User: My target is a SnoaL-like domain-containing protein from Bacteroidota: MDFHHMKDEFEIHKLAEQYADAANRVDVALFRSLWTADAEWIIGPPISRQFVGLDNVVAAFEHLLGSWDFFVQLSTSAHITVHGPTATANFYVNEIARGWPDGTNSNFNLARYTDALVKVDDRWRFQKRDYRVLYLDQTPLTGTAFRAE

The starting nanobody is: QVQLQESGGGLVQAGESLRLSCAASGGTSSRPYMGWFRQAPGKEREFVASINLRNGSAYAMDFVKGRFTISRDNSKNTLYLQMNSLKPEDTAVYYCAAMPGFWGGLFGDDSNYWGQGTQVTVSS

This is the structural model for those sequences.
Amino acid sequence: MDFHHMKDEFEIHKLAEQYADAANRVDVALFRSLWTADAEWIIGPPISRQFVGLDNVVAAFEHLLGSWDFFVQLSTSAHITVHGPTATANFYVNEIARGWPDGTNSNFNLARYTDALVKVDDRWRFQKRDYRVLYLDQTPLTGTAFRAE
Amino acid sequence: QVQLQESGGGLVQAGESLRLSCAASGGTSSRPYMGWFRQAPGKEREFVASINLRNGSAYAMDFVKGRFTISRDNSKNTLYLQMNSLKPEDTAVYYCAAMPGFWGGLFGDDSNYWGQGTQVTVSS
């Protein structure tokens, strides 16, 4: 494995971490920066929705963020395959969310992102993210949430 | 319980505008979204647009993007749908909904609170 291959894998790993960070901090500008212009975001069953184009993906992200009083996504367990200026990856995510305003919509779920990535202007970007729910528990969260900000 | 009452429907010519209103009343809503759906004769009810009540963001489906604008007057607890450049294919009964999720009625209509509907007819 040469240095350029290692750099690509590191950058793709960081991109997925920045994605989770953008979601957790509600950083719309950061979220936008992680995608290509022809972005495609697929959310599988039970939701079964698809968003095509960067503006549409970002609008959906911003629209979704307001439904949670508490939301944390952790991204891990990566498998990354680089093919020159393109790559594919799988990332497992753990999401914990408590619904606004009264907590009746709560999620503890595990999911997998299946990703297509491209290198544009010497930076890796998500071209497509396919989110598949693996486990969903909607039992109300009874713990104490502490806001960092 | 939230109670929803639509108004502002009617008959208009293609190219004209209408503004629909949805007055919300009753107890404290547990639904983070409000939105508009429509149902044309012989078709399934379809999602049109929604507004996130917490952050004020709006989302509209591509088939109405640029023509319809969803908005809310917080002081009057009223939801609006401004419909411009109306086309005959926009003819439908329009329903206001309070929803537990962005895609509320698209996933589980039973969990929405619904209005009675208002008829919009666009003649060519």

How does it sit on the target?

Model: All structures and binding effects here are computational predictions, with no experimental input. Numbering runs sequentially along each chain.

The binder gathers around a target helix, with Y33, S50, N52 and S57 hydrogen-bonding to target H63. Binder Y59 and F102 lie against target F51 and H63, while W103 meets target I47 and L64. Binder R54 forms a salt bridge with target D69.

User: What does the binder mutation W103->Y do?

Model: The predicted effect is neutral, so the starting design stays. This CDR3 residue trades target I47 and L64 for R49, suggesting that a smaller ring can find comparable packing.

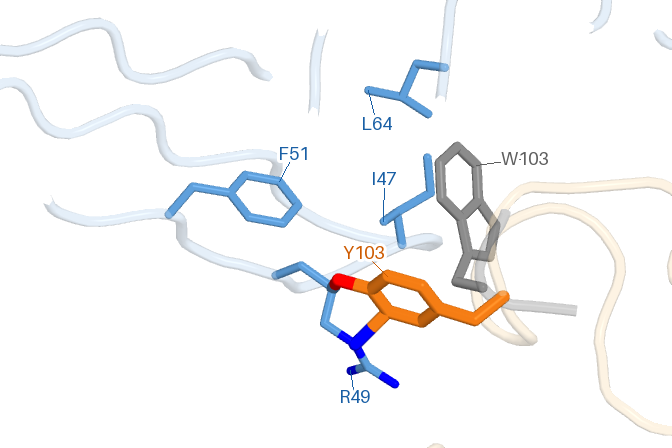
W103->Y, with the old side chain gray, the new one orange, and target I47, R49, F51 and L64 blue. Only one of the repeated predictions is pictured each time, with dashes for its possible hydrogen bonds; the description keeps to bonds found in a majority of the models.

User: What about R54->G/S57->A/P100->L?

Model: The predicted effect is strongly negative. Glycine cannot keep the salt bridge to target D69, and alanine lacks the hydroxyl that bonded to target H63. Either loss could matter, but the candidate cannot be placed reliably.

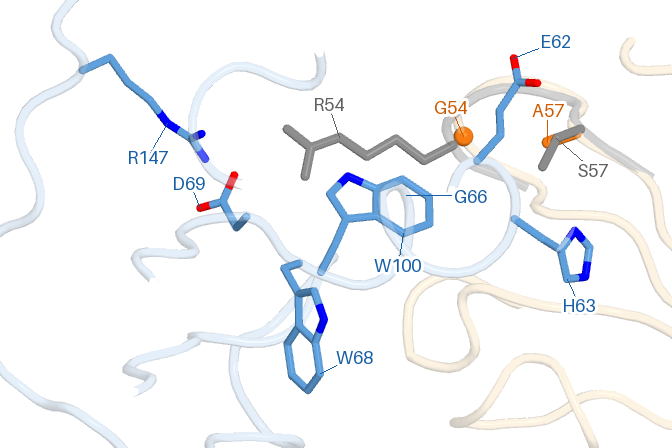
R54->G/S57->A overlaid on the earlier pose, near target H63, D69 and W100.

User: And R54->F/A58->I/P100->L?

Model: Again the prediction is strongly negative, with no dependable pose. Phenylalanine has no charge to pair with target D69. However, this candidate shares P100->L with the previous one, so the blame cannot be pinned on position 54.

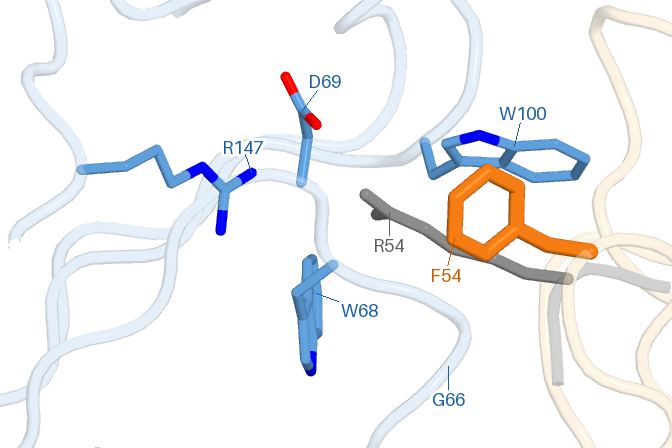
R54->F overlaid on the earlier pose, near target G66, D69 and W100.

User: How does S50->R fare alone?

Model: It has a large negative predicted effect. The small CDR2 serine hydrogen-bonded to target H63, and arginine probably cannot fit there, though no trustworthy pose emerges to show it.

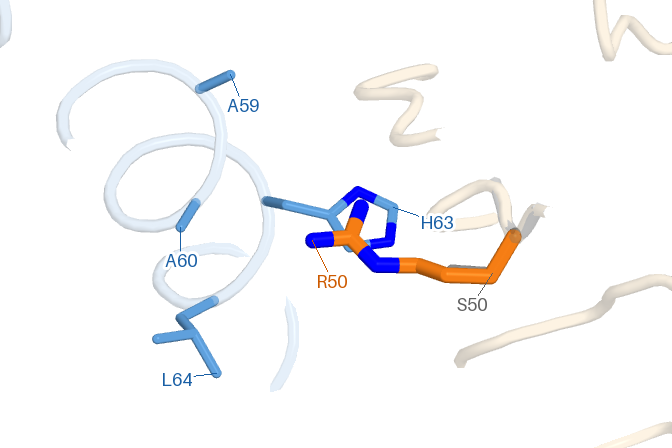
S50->R overlaid on the earlier pose, near target H63 and L64.

User: What happens with F107->R?

Model: The predicted effect is positive, making this the best design so far. This CDR3 position grazes target P46 before and target Q138 afterward. Such faint contacts do not explain the gain, though a charged side chain may suit the interface's rim.

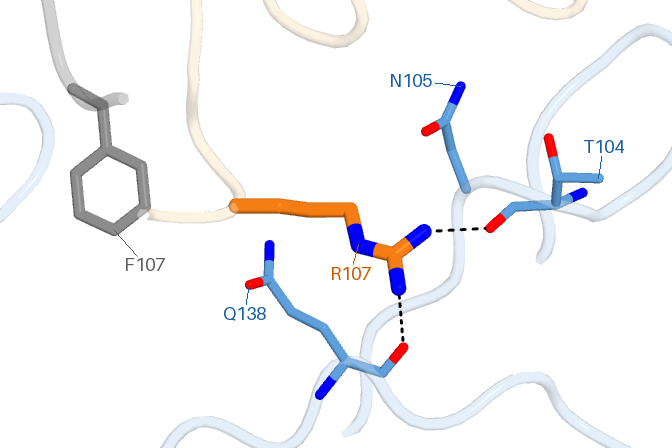
F107->R near target T104, N105 and Q138, with the old binder overlaid on the new pose.

User: What does adding A58->P/G101->N/G104->D do?

Model: This is also predicted to be positive, and all three carry forward. In CDR3, where neither glycine made lasting contact, N101 rests against target N105 and D104 brushes target Q138. In CDR2, P58 only grazes target H63, as alanine did. Added contact or stiffer loops may help, but no mutation is isolated.

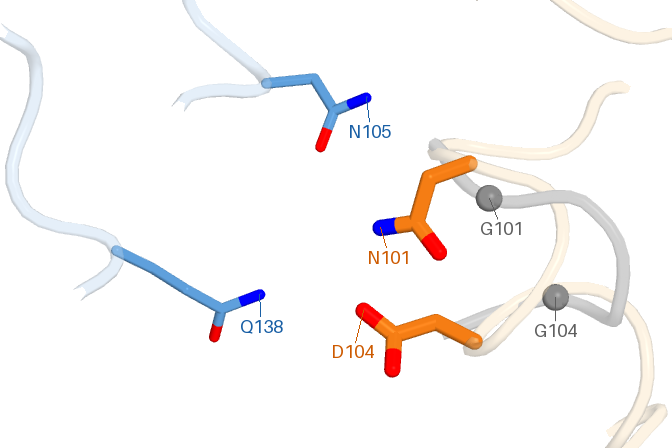
G101->N/G104->D beside target N105 and Q138.

User: And P100->K/W103->N/L106->Y?

Model: A positive predicted effect makes this the best design so far. Binder W103 covered target I43, I47, R49, F51 and L64. The smaller N103 keeps target I47 and hydrogen-bonds through its backbone to target R49.

Neither K100 nor Y106 holds a steady contact, although L106 had touched target R49, which framework F47 now meets. The loop may settle better as a whole.

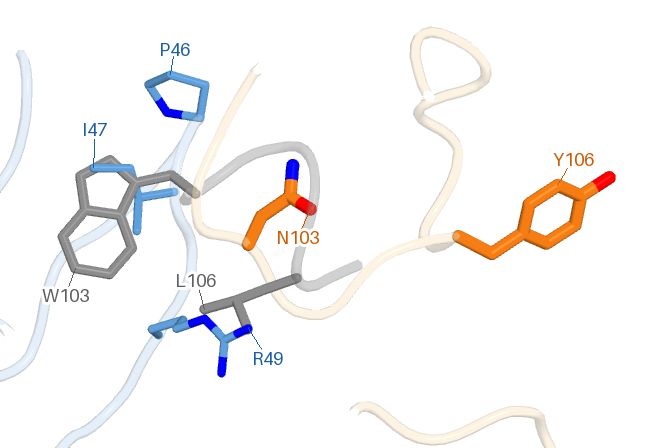
W103->N/L106->Y near target P46, I47 and R49, with the old binder overlaid on the new pose.

User: What about N52->I?

Model: The predicted effect is strongly negative. In CDR2, asparagine hydrogen-bonded to target S67 and the backbone of H63. Isoleucine touches target H63 and G66 but cannot make those bonds, suggesting that packing is a poor substitute here.

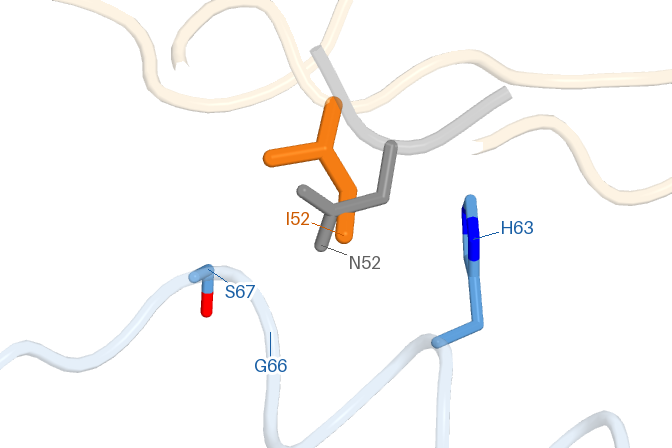
N52->I beside target H63, G66 and S67.

User: How about Y59->L/N103->G/D104->E?

Model: The prediction is negative, so these are dropped. Leucine keeps target F51, A59 and H63 but loses N56 and A60. Binder G103 retains the backbone bond to target R49, while E104 takes over packing against target I47. Reduced coverage of the helix is one plausible cost.

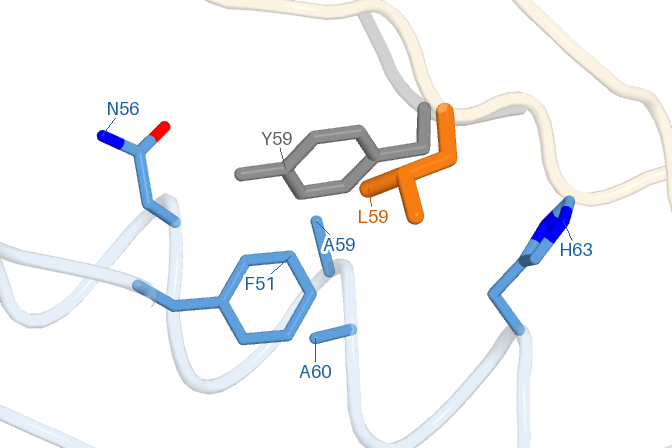
Y59->L among target F51, N56, A59, A60 and H63.

User: What comes of S57->Y/Y59->R/F102->Y?

Model: The predicted effect is strongly negative, leaving the pose uncertain. All three original residues contacted target H63. Extra bulk at 57, charge at 59 or a hydroxyl at 102 could each disturb that close fit.

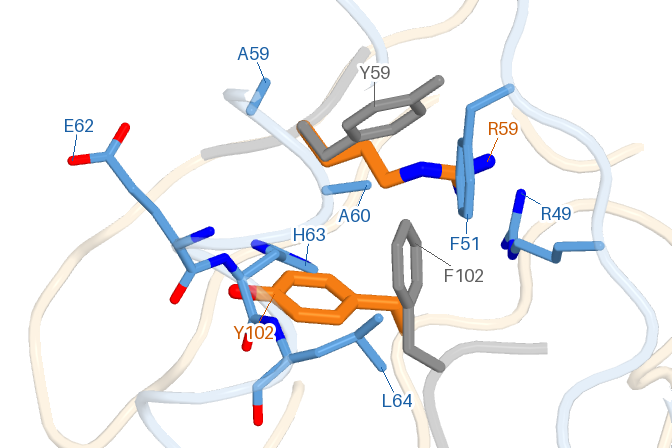
F102->Y/Y59->R overlaid on the earlier pose, near target F51, A60, H63 and L64.

User: And F102->K by itself?

Model: Its predicted effect is strongly negative, with no reliable placement. The CDR3 phenylalanine nestled among target R49, F51, A60, H63 and L64. Lysine would bring charge into a largely nonpolar patch beside an arginine, probably a poor match.

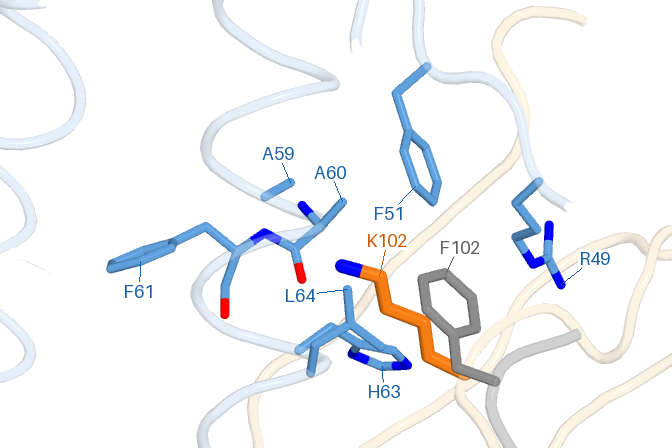
F102->K overlaid on the earlier pose, near target R49, F51, H63 and L64.

User: What does D104->S do?

Model: The prediction is essentially neutral, so D104 stays. Aspartate only skimmed target I47, S48 and R49, whereas serine hydrogen-bonds to the backbones of I47 and S48. Some CDR2 packing is lost, which may offset the new bonds.

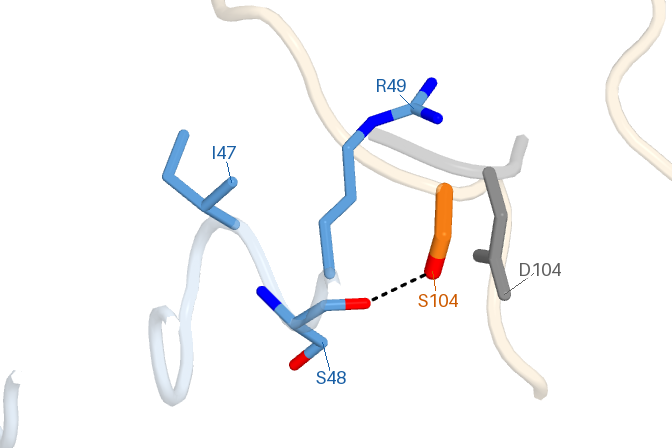
D104->S beside target I47, S48 and R49.

User: How does P32->W/R54->D/F102->Q fare?

Model: A large negative effect is predicted, without a credible pose. Tryptophan adds bulk where CDR1 proline met target W100, aspartate would face the like charge of target D69, and glutamine removes the ring against target F51. Any of these could contribute.

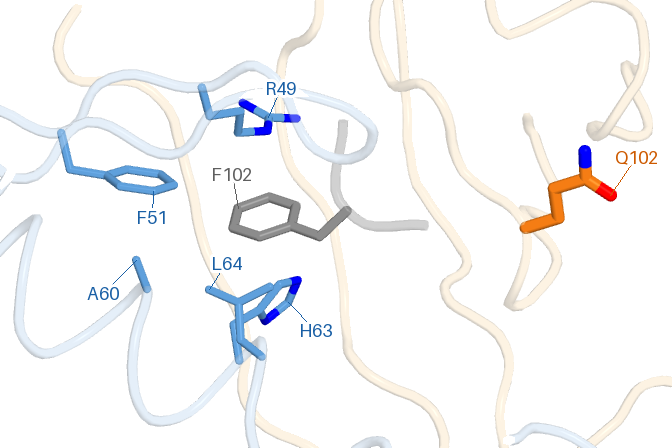
F102->Q overlaid on the earlier pose, near target F51, H63 and L64.

User: What about Y33->R/N52->G/Y59->F?

Model: This candidate's predicted effect is strongly negative, and its placement is unresolved. Binder Y33 and N52 both hydrogen-bonded to target H63 and S67, so that network probably suffers. The effect of removing the hydroxyl from binder Y59 cannot be separated out.

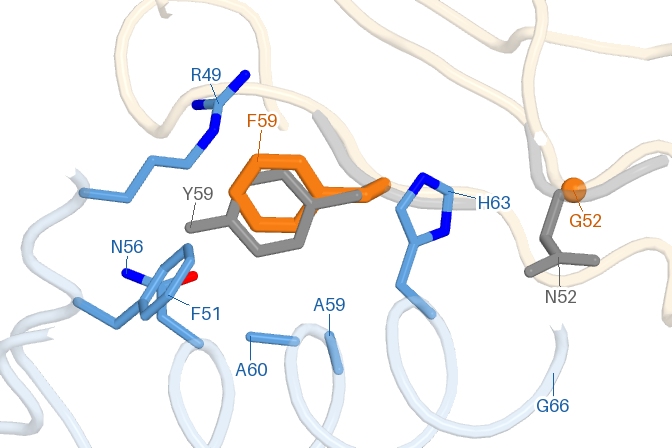
Y59->F/N52->G overlaid on the earlier pose, near target F51, N56, H63 and G66.

User: And N55->H/Y59->M/F102->W?

Model: The predicted effect is strongly negative. Histidine preserves asparagine's contacts with target E62 and G66, but methionine loses target N56 and A59, and tryptophan loses target A60. Binder N52 and D62 also lose hydrogen bonds, so the altered shapes may unsettle the wider interface.

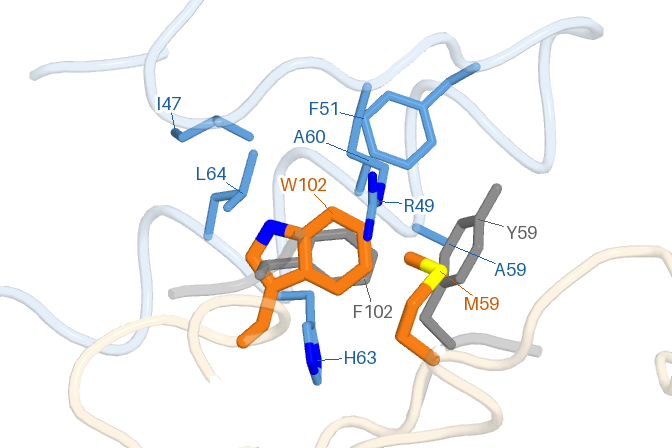
F102->W/Y59->M among target R49, F51, A60, H63 and L64.

User: Which design is best overall, and what does this target want?

Model: The best carries A58->P/P100->K/G101->N/W103->N/G104->D/L106->Y/F107->R, with a large positive predicted effect relative to the start.

Its sequence is: QVQLQESGGGLVQAGESLRLSCAASGGTSSRPYMGWFRQAPGKEREFVASINLRNGSPYAMDFVKGRFTISRDNSKNTLYLQMNSLKPEDTAVYYCAAMKNFNDGYRGDDSNYWGQGTQVTVSS

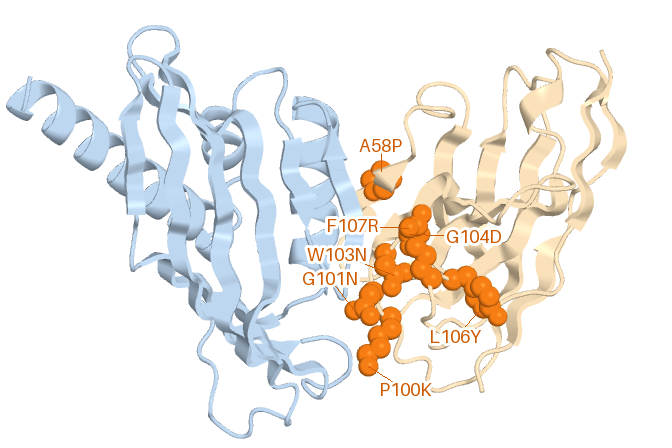
The final complex, with the target pale blue, the binder pale orange and side chains that differ from the start as orange spheres.

The predictions favor keeping the core around target H63: a small serine at binder position 50, a hydrogen-bonding asparagine at 52 and a nonpolar phenylalanine at 102, each supported by a single mutation. Combined mutations suggest, less directly, keeping binder Y33 and S57 for hydrogen bonds, Y59 for broad helix coverage and R54 opposite target D69.

The room for change lies mainly in CDR3 around F102, where sets of mostly polar or charged replacements are favored and position 103 need not be aromatic. The predictions disfavor a bulky charged residue at 50, a nonpolar replacement at 52 and a positive charge at 102.